# Nanobody substitutions against FAD assembly factor SdhE

The target is FAD assembly factor SdhE from Chromatiaceae.

Target sequence: MNAIQPDANDCMTLPRLRWQCRRGMLELDELLGRFLDCGYPELSPAEQRAFVALLETADPQLHDWFMARSQPPEPSQRALIAHILAVAQAAPHPR

Starting nanobody, numbered sequentially along the chain: EVQLVESGGGLVQAGGSLRLSCVASGITVSSSILAWYRQPPGNERDWVATILARATVYADSVKGRFTVSRDNAKNTLYLQMNSLEPEDTATYYCWDDDRKIWGQGTLVTVSS

This is the structural model for those sequences.
Amino acid sequence: MNAIQPDANDCMTLPRLRWQCRRGMLELDELLGRFLDCGYPELSPAEQRAFVALLETADPQLHDWFMARSQPPEPSQRALIAHILAVAQAAPHPR
Amino acid sequence: EVQLVESGGGLVQAGGSLRLSCVASGITVSSSILAWYRQPPGNERDWVATILARATVYADSVKGRFTVSRDNAKNTLYLQMNSLEPEDTATYYCWDDDRKIWGQGTLVTVSS
């Protein structure tokens, strides 16, 4: 039964991940979506896992981190927040 | 067993340079999220820099003065510190974010 195999859970990563990046806040959706397209594929597996874990953060907290109103407690969170912002500035949205 | 061992600390004059090493075992430096922290005397540990596969991110206080690099053949993370200031005086730690493991630290003292 292929439906019970552990690989079935692994096969859902990108569409599920894109759904998880859609937070319903314009700024978060733009930052996370751009990063999923332009930054995430270049992350190591450990960094990809850290990004997935970052998406479990509640929207108000995540927004506060991006706006620098508070700092993430973990080094991977701090680095990823900074990296996501850097990717957004290197590839600005079209005008 | 994962171990991180920092070295290269010492006494240096303001304006000087120093390179710290973090030799890792039990992990592969090139595929790990690694960071440098520092703890000034009497203060909390402050984040300094994190190295990712394609990027290195620095705290604002050290940008332009500090550089992180890897030597994959030696499984070693480096922190090159230039233009040192007395405020850089601290014990410097290497951190493995996946396993939540600290090194033992290496003391850097910057004299004026």

All structures and outcomes described here are predictions from a structural model, unverified by experiment.

## 1. p.Leu52Gly

Leu52, in the binder's CDR2, rests against target Glu47 and His83. Replacing it with glycine is predicted to impair binding. The variant cannot be placed reliably, perhaps because glycine removes a side chain that bridges two target helices and also loosens the loop.

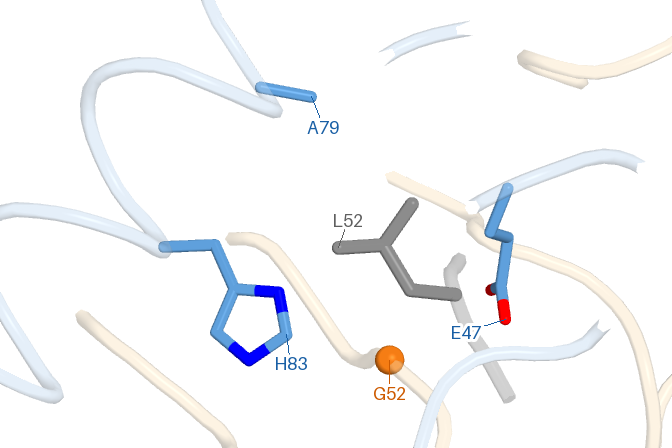
p.Leu52Gly near target Glu47, Ala79 and His83, with the old side chain gray, the new one orange and target residues blue. In every panel, a dashed line is a polar contact in that particular model; the text follows the consensus of the predictions, so the two can differ.

## 2. p.Arg54Ser

Arg54, also in CDR2, lies against target Glu42 and forms a salt bridge with it. With serine, the modelled interaction gets weaker. No dependable pose emerges, so the lost charge pair is only a possible explanation.

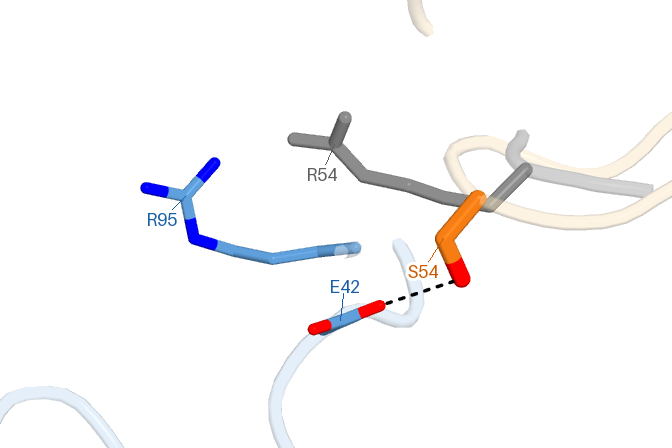
p.Arg54Ser with target Glu42 and Arg95.

## 3. p.Ser31Leu

In CDR1, Ser31 only grazes target Ser44 and Ala46. Leucine is predicted to be beneficial, and this variant becomes the current lead. Leu31 sits against Ser44 and makes a backbone hydrogen bond to it, while binder Asp98 gains contact with Ala46. That closer fit seems to outweigh losing the contact of binder Val57 with Ala82 and the salt bridge of binder Lys100 with Glu74.

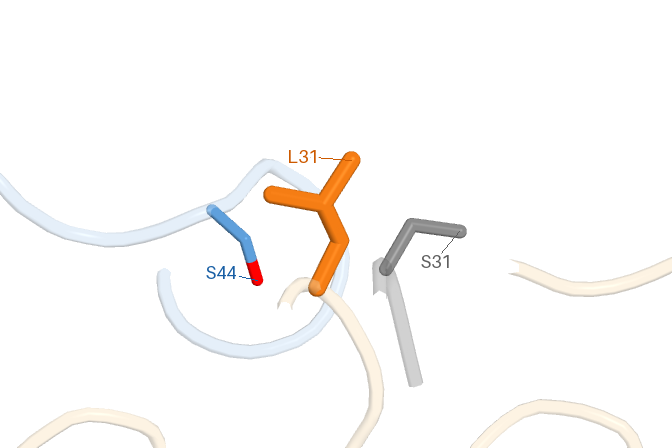
p.Ser31Leu beside target Ser44.

## 4. p.Ala53His

Ala53 in CDR2 hydrogen-bonds through its backbone to target Glu47. Histidine is expected to reduce affinity sharply. The model finds no convincing arrangement; the ring may be too bulky where the main chain approaches the target so closely.

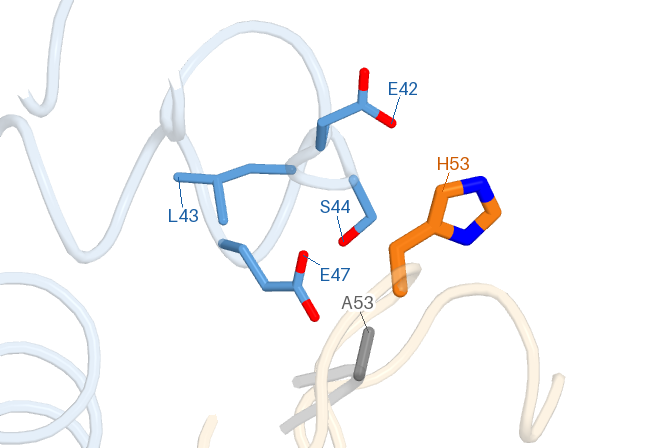
p.Ala53His among target Glu42, Leu43, Ser44 and Glu47.

## 5. p.Thr50Leu

Thr50 in CDR2 makes only glancing contact with target Pro75, Ser76 and Ala79. Leucine is predicted to improve binding greatly and joins Leu31 in the current lead. It settles against Pro75 and Ser76, and binder Ala55 now meets Ala79. The longer, nonpolar side chain probably fills space at the start of this helix that threonine leaves open.

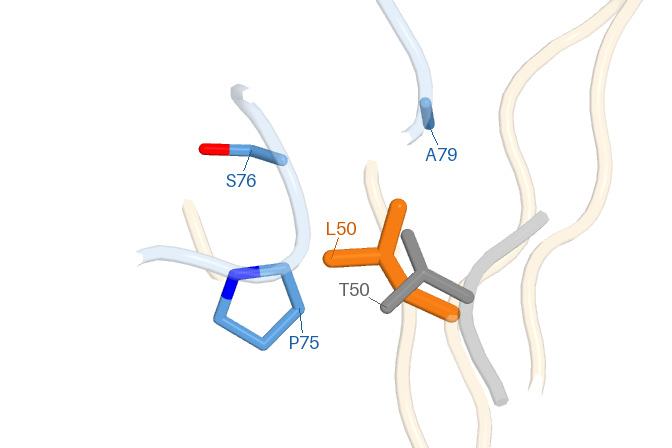
p.Thr50Leu with target Pro75, Ser76 and Ala79.

## 6. p.Leu31Arg

Binder Leu31 leans on target Ser44 and holds it by a backbone hydrogen bond. Arginine is predicted to be neutral, so leucine stays. Both interactions survive, suggesting that this site can accept a long charged side chain. In CDR2, Ala53 and Ala55 pick up target His83, while Arg54 loses both that contact and its salt bridge with Glu42.

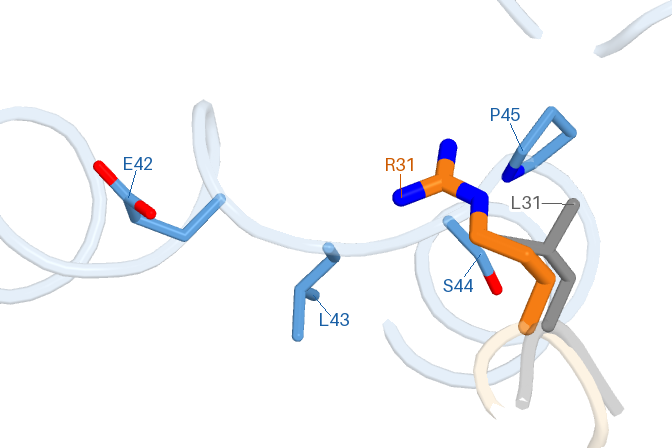
p.Leu31Arg alongside target Glu42, Leu43, Ser44 and Pro45.

## 7. p.Ala53His

Histidine again replaces Ala53, whose backbone bonds to target Glu47, now with Leu50 present. The modelled interaction gets much weaker. His53 keeps that bond and adds one to the backbone of target Glu42, but binder Ala55 trades Ala79 for His83, and binder Val57 leaves Arg78. Accommodating the ring may shift CDR2 along the helix, at a cost the extra bond cannot repay.

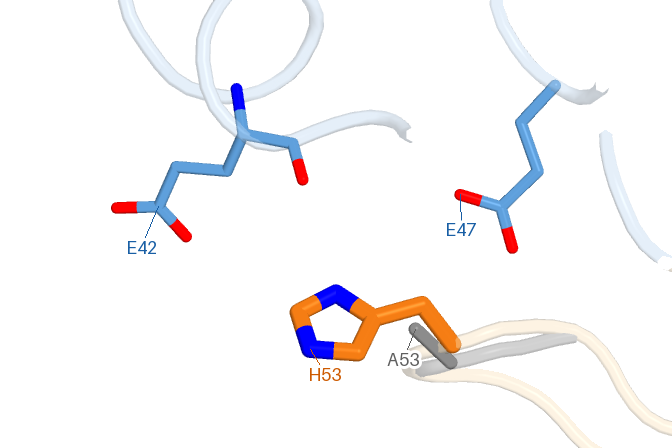
p.Ala53His with target Glu42 and Glu47.

## 8. p.Ile33Trp

Ile33 in CDR1 nestles against target Ala46 and Glu47. Tryptophan is predicted to be strongly deleterious. Its pose is uncertain, but an indole plausibly needs more room than this helix face offers.

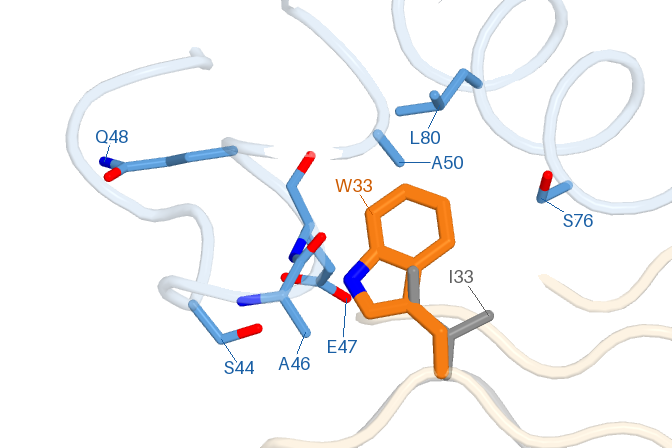
p.Ile33Trp laid onto the earlier design's pose, amid target Ser44, Ala46, Glu47, Gln48, Ala50, Ser76 and Leu80.

## 9. p.Leu31Ile

Isoleucine takes the place of binder Leu31, which touches and hydrogen-bonds to target Ser44. The variant is inferior by the score. Ile31 preserves both interactions, so the contacts do not explain the decline.

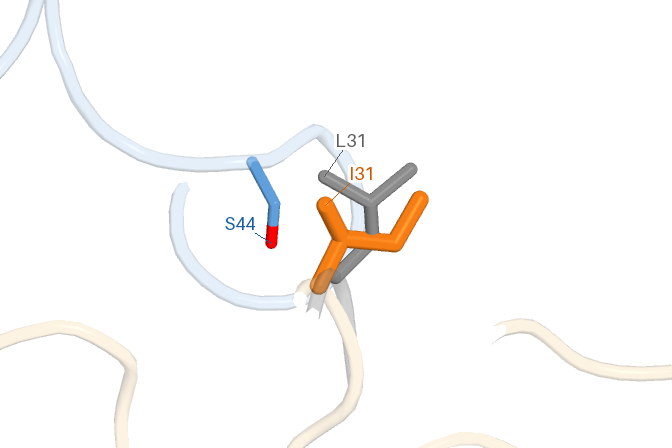
p.Leu31Ile next to target Ser44.

## 10. p.Asp98Val

Asp98 in CDR3 contacts target Ala46 and forms a salt bridge with Arg49. Valine is expected to reduce affinity. It cannot pair with the arginine and scarcely reaches Ala46. CDR1 also loses its hold on target Ser44 and Ala46, although binder Leu52 gains Ser76 and binder Ala53 gains His83. The salt bridge may help seat this whole side of the interface.

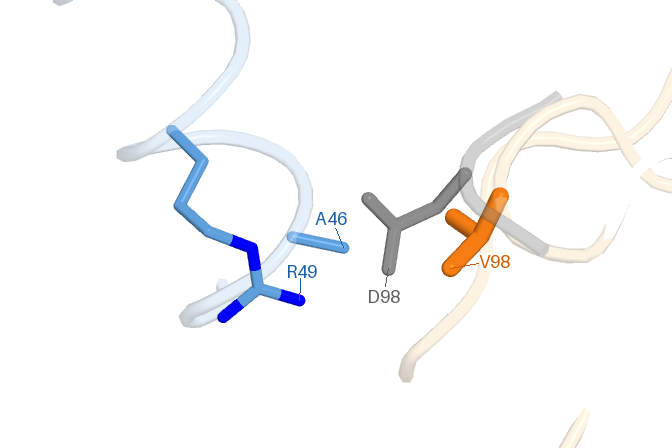
p.Asp98Val facing target Ala46 and Arg49.

## 11. p.Asp97Gln

Neighbouring Asp97 in CDR3 just brushes target Ser76 in the current lead. Glutamine is predicted to impair binding severely. Gln97 hydrogen-bonds to Ser76, yet binder Asp98 loses contact with Ala46. These modest changes hardly account for so large a drop, though the short, acidic side chain might matter for the loop's shape.

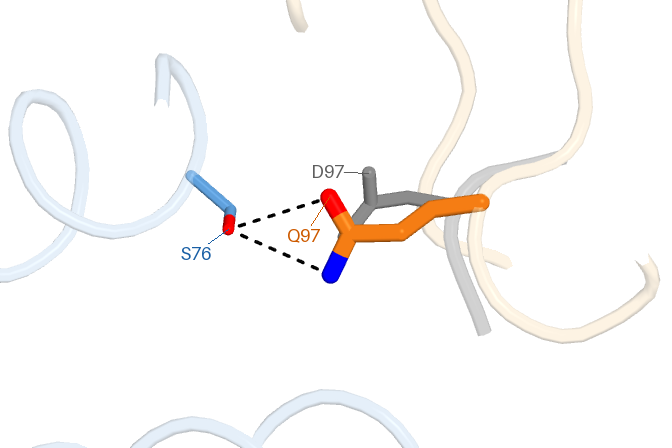
p.Asp97Gln beside target Ser76.

## 12. p.Ala55Val

Ala55 in CDR2 touches target Ala79. With valine the modelled interaction gets stronger, and the substitution is carried into the current lead. Val55 spans Ala79 and His83, a helical turn apart, and probably gains by covering more of that surface. Meanwhile binder Ile33 loses Ala46, and binder Arg54 loses His83 and the Glu42 salt bridge, which therefore looks dispensable here.

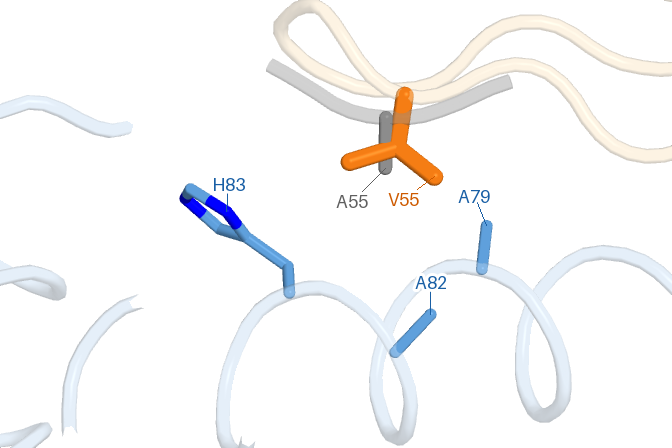
p.Ala55Val with target Ala79, Ala82 and His83.

## 13. p.Val55Ser

Binder Val55 lies across target Ala79 and His83. Serine is predicted to be deleterious. It still touches His83 and adds a hydrogen bond to it, but no longer reaches Ala79. Nonpolar coverage of both residues appears to be worth more than the polar bond.

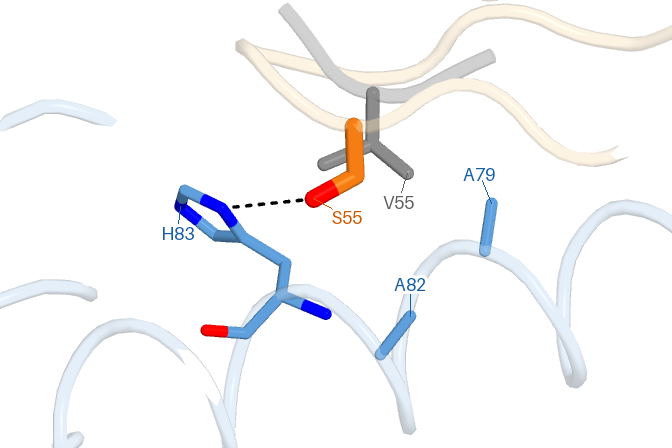
p.Val55Ser near target Ala79, Ala82 and His83.

## 14. p.Leu50Phe

Binder Leu50 fits against target Pro75 and Ser76. Phenylalanine is expected to reduce affinity substantially. The ring keeps both contacts, and binder Ile33 and Val57 gain Ala46 and Pro75, respectively. However, framework Trp47 loses target Arg78 and binder Leu52 loses Ala79, suggesting that the rigid ring pushes its neighbours out of place on the helix.

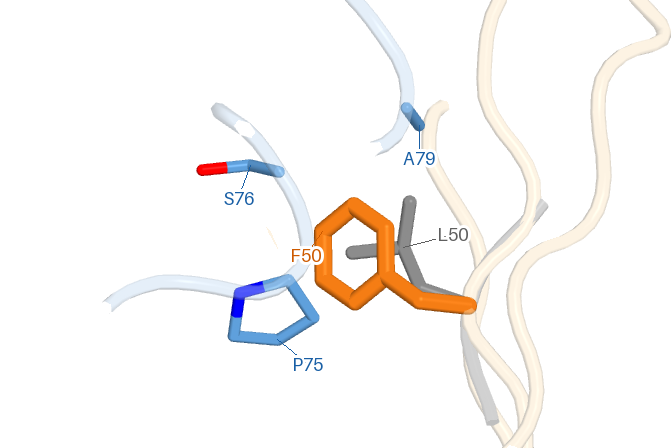
p.Leu50Phe against target Pro75, Ser76 and Ala79.

## 15. p.Leu50Thr

This variant restores the original threonine in place of Leu50, which covers target Pro75 and Ser76. The reversion is predicted to impair binding. Thr50 reaches only Pro75, and binder Val55 loses Ala79. Threonine seems too short for this spot and phenylalanine too large, with leucine between them.

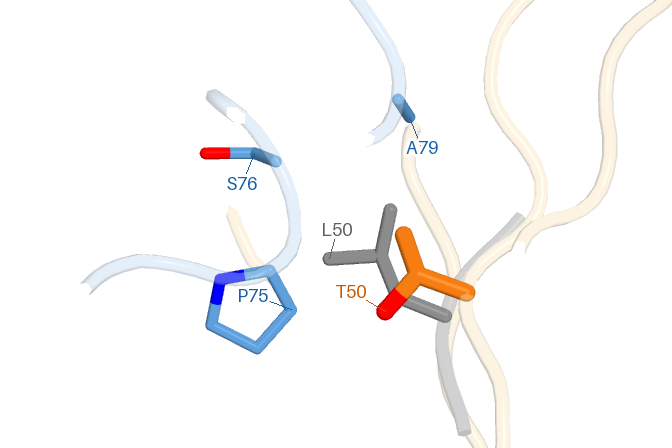
p.Leu50Thr with target Pro75, Ser76 and Ala79.

## 16. p.Asp98Trp

Binder Asp98 touches target Ala46 and pairs with Arg49. With tryptophan, the modelled interaction gets weaker. The indole contacts both residues but cannot form the salt bridge. Since valine also fares worse, the position probably needs negative charge more than nonpolar surface.

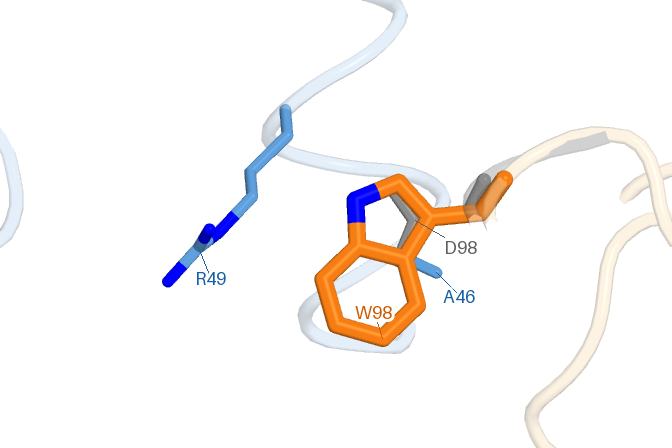
p.Asp98Trp facing target Ala46 and Arg49.

## 17. p.Leu31Ile

Binder Leu31, which contacts and hydrogen-bonds to target Ser44, again becomes isoleucine, this time with Val55 present. The substitution is predicted to be neutral, and leucine is retained. Both Ser44 interactions persist, and binder Ile33 regains Ala46, which may offset whatever isoleucine cost earlier.

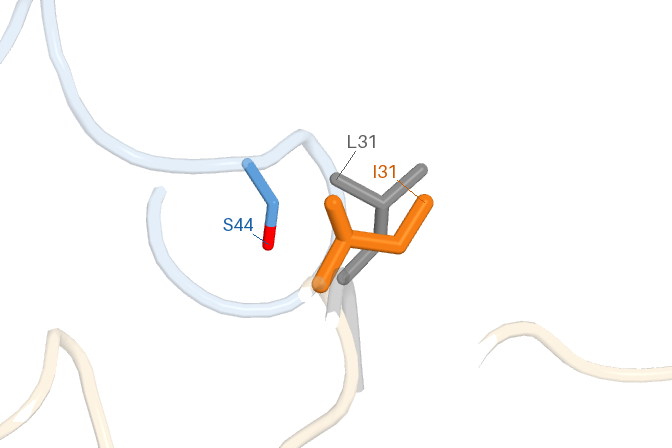
p.Leu31Ile beside target Ser44.

## The resulting design

The best design overall is p.Ser31Leu/p.Thr50Leu/p.Ala55Val. It is predicted to bind far better than the starting nanobody, and its interface is modelled with confidence.

Final sequence: EVQLVESGGGLVQAGGSLRLSCVASGITVSLSILAWYRQPPGNERDWVALILARVTVYADSVKGRFTVSRDNAKNTLYLQMNSLEPEDTATYYCWDDDRKIWGQGTLVTVSS

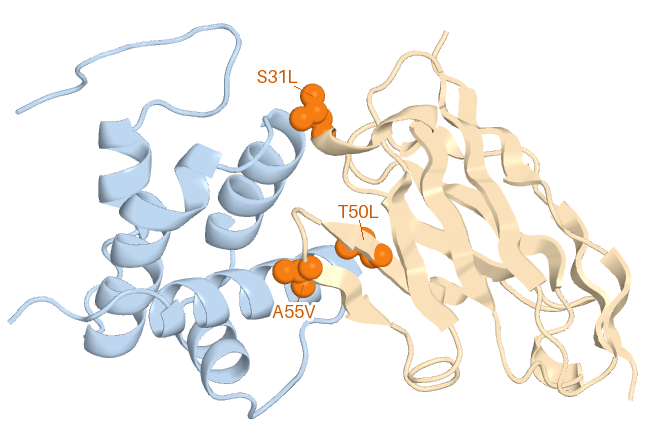
The final complex, with the target pale blue, the binder pale orange and side chains that differ from the start as orange spheres.

## What SdhE wants from a binder

The predictions favor medium-sized aliphatic side chains along the target helix running from Pro75 to His83. Binder Leu50 covers Pro75 and Ser76, Val55 spans Ala79 and His83, and Leu52 links this helix to target Glu47. Binder Trp47 and Val57 complete the patch around Arg78, though neither is varied here.

Around target Ser44 to Arg49, the predictions favor backbone hydrogen bonds from binder positions 31 and 53, compact Ile33 against Glu47, and acidic Asp98 opposite Arg49. Position 31 is fairly permissive: leucine outperforms serine, arginine matches leucine, and isoleucine is equal or worse depending on the background. Binder position 53 does best as alanine, and Asp97 is worth keeping for reasons that remain unclear. Arg54 fares better than serine, although its salt bridge is absent from the final model.

The predictions disfavor bulky rings at binder positions 33, 50 and 53, glycine at 52, small polar residues at 50 and 55, and loss of the charge at 98. An extra hydrogen bond is no guarantee of progress: His53, Gln97 and Ser55 each add one, yet each is expected to reduce affinity.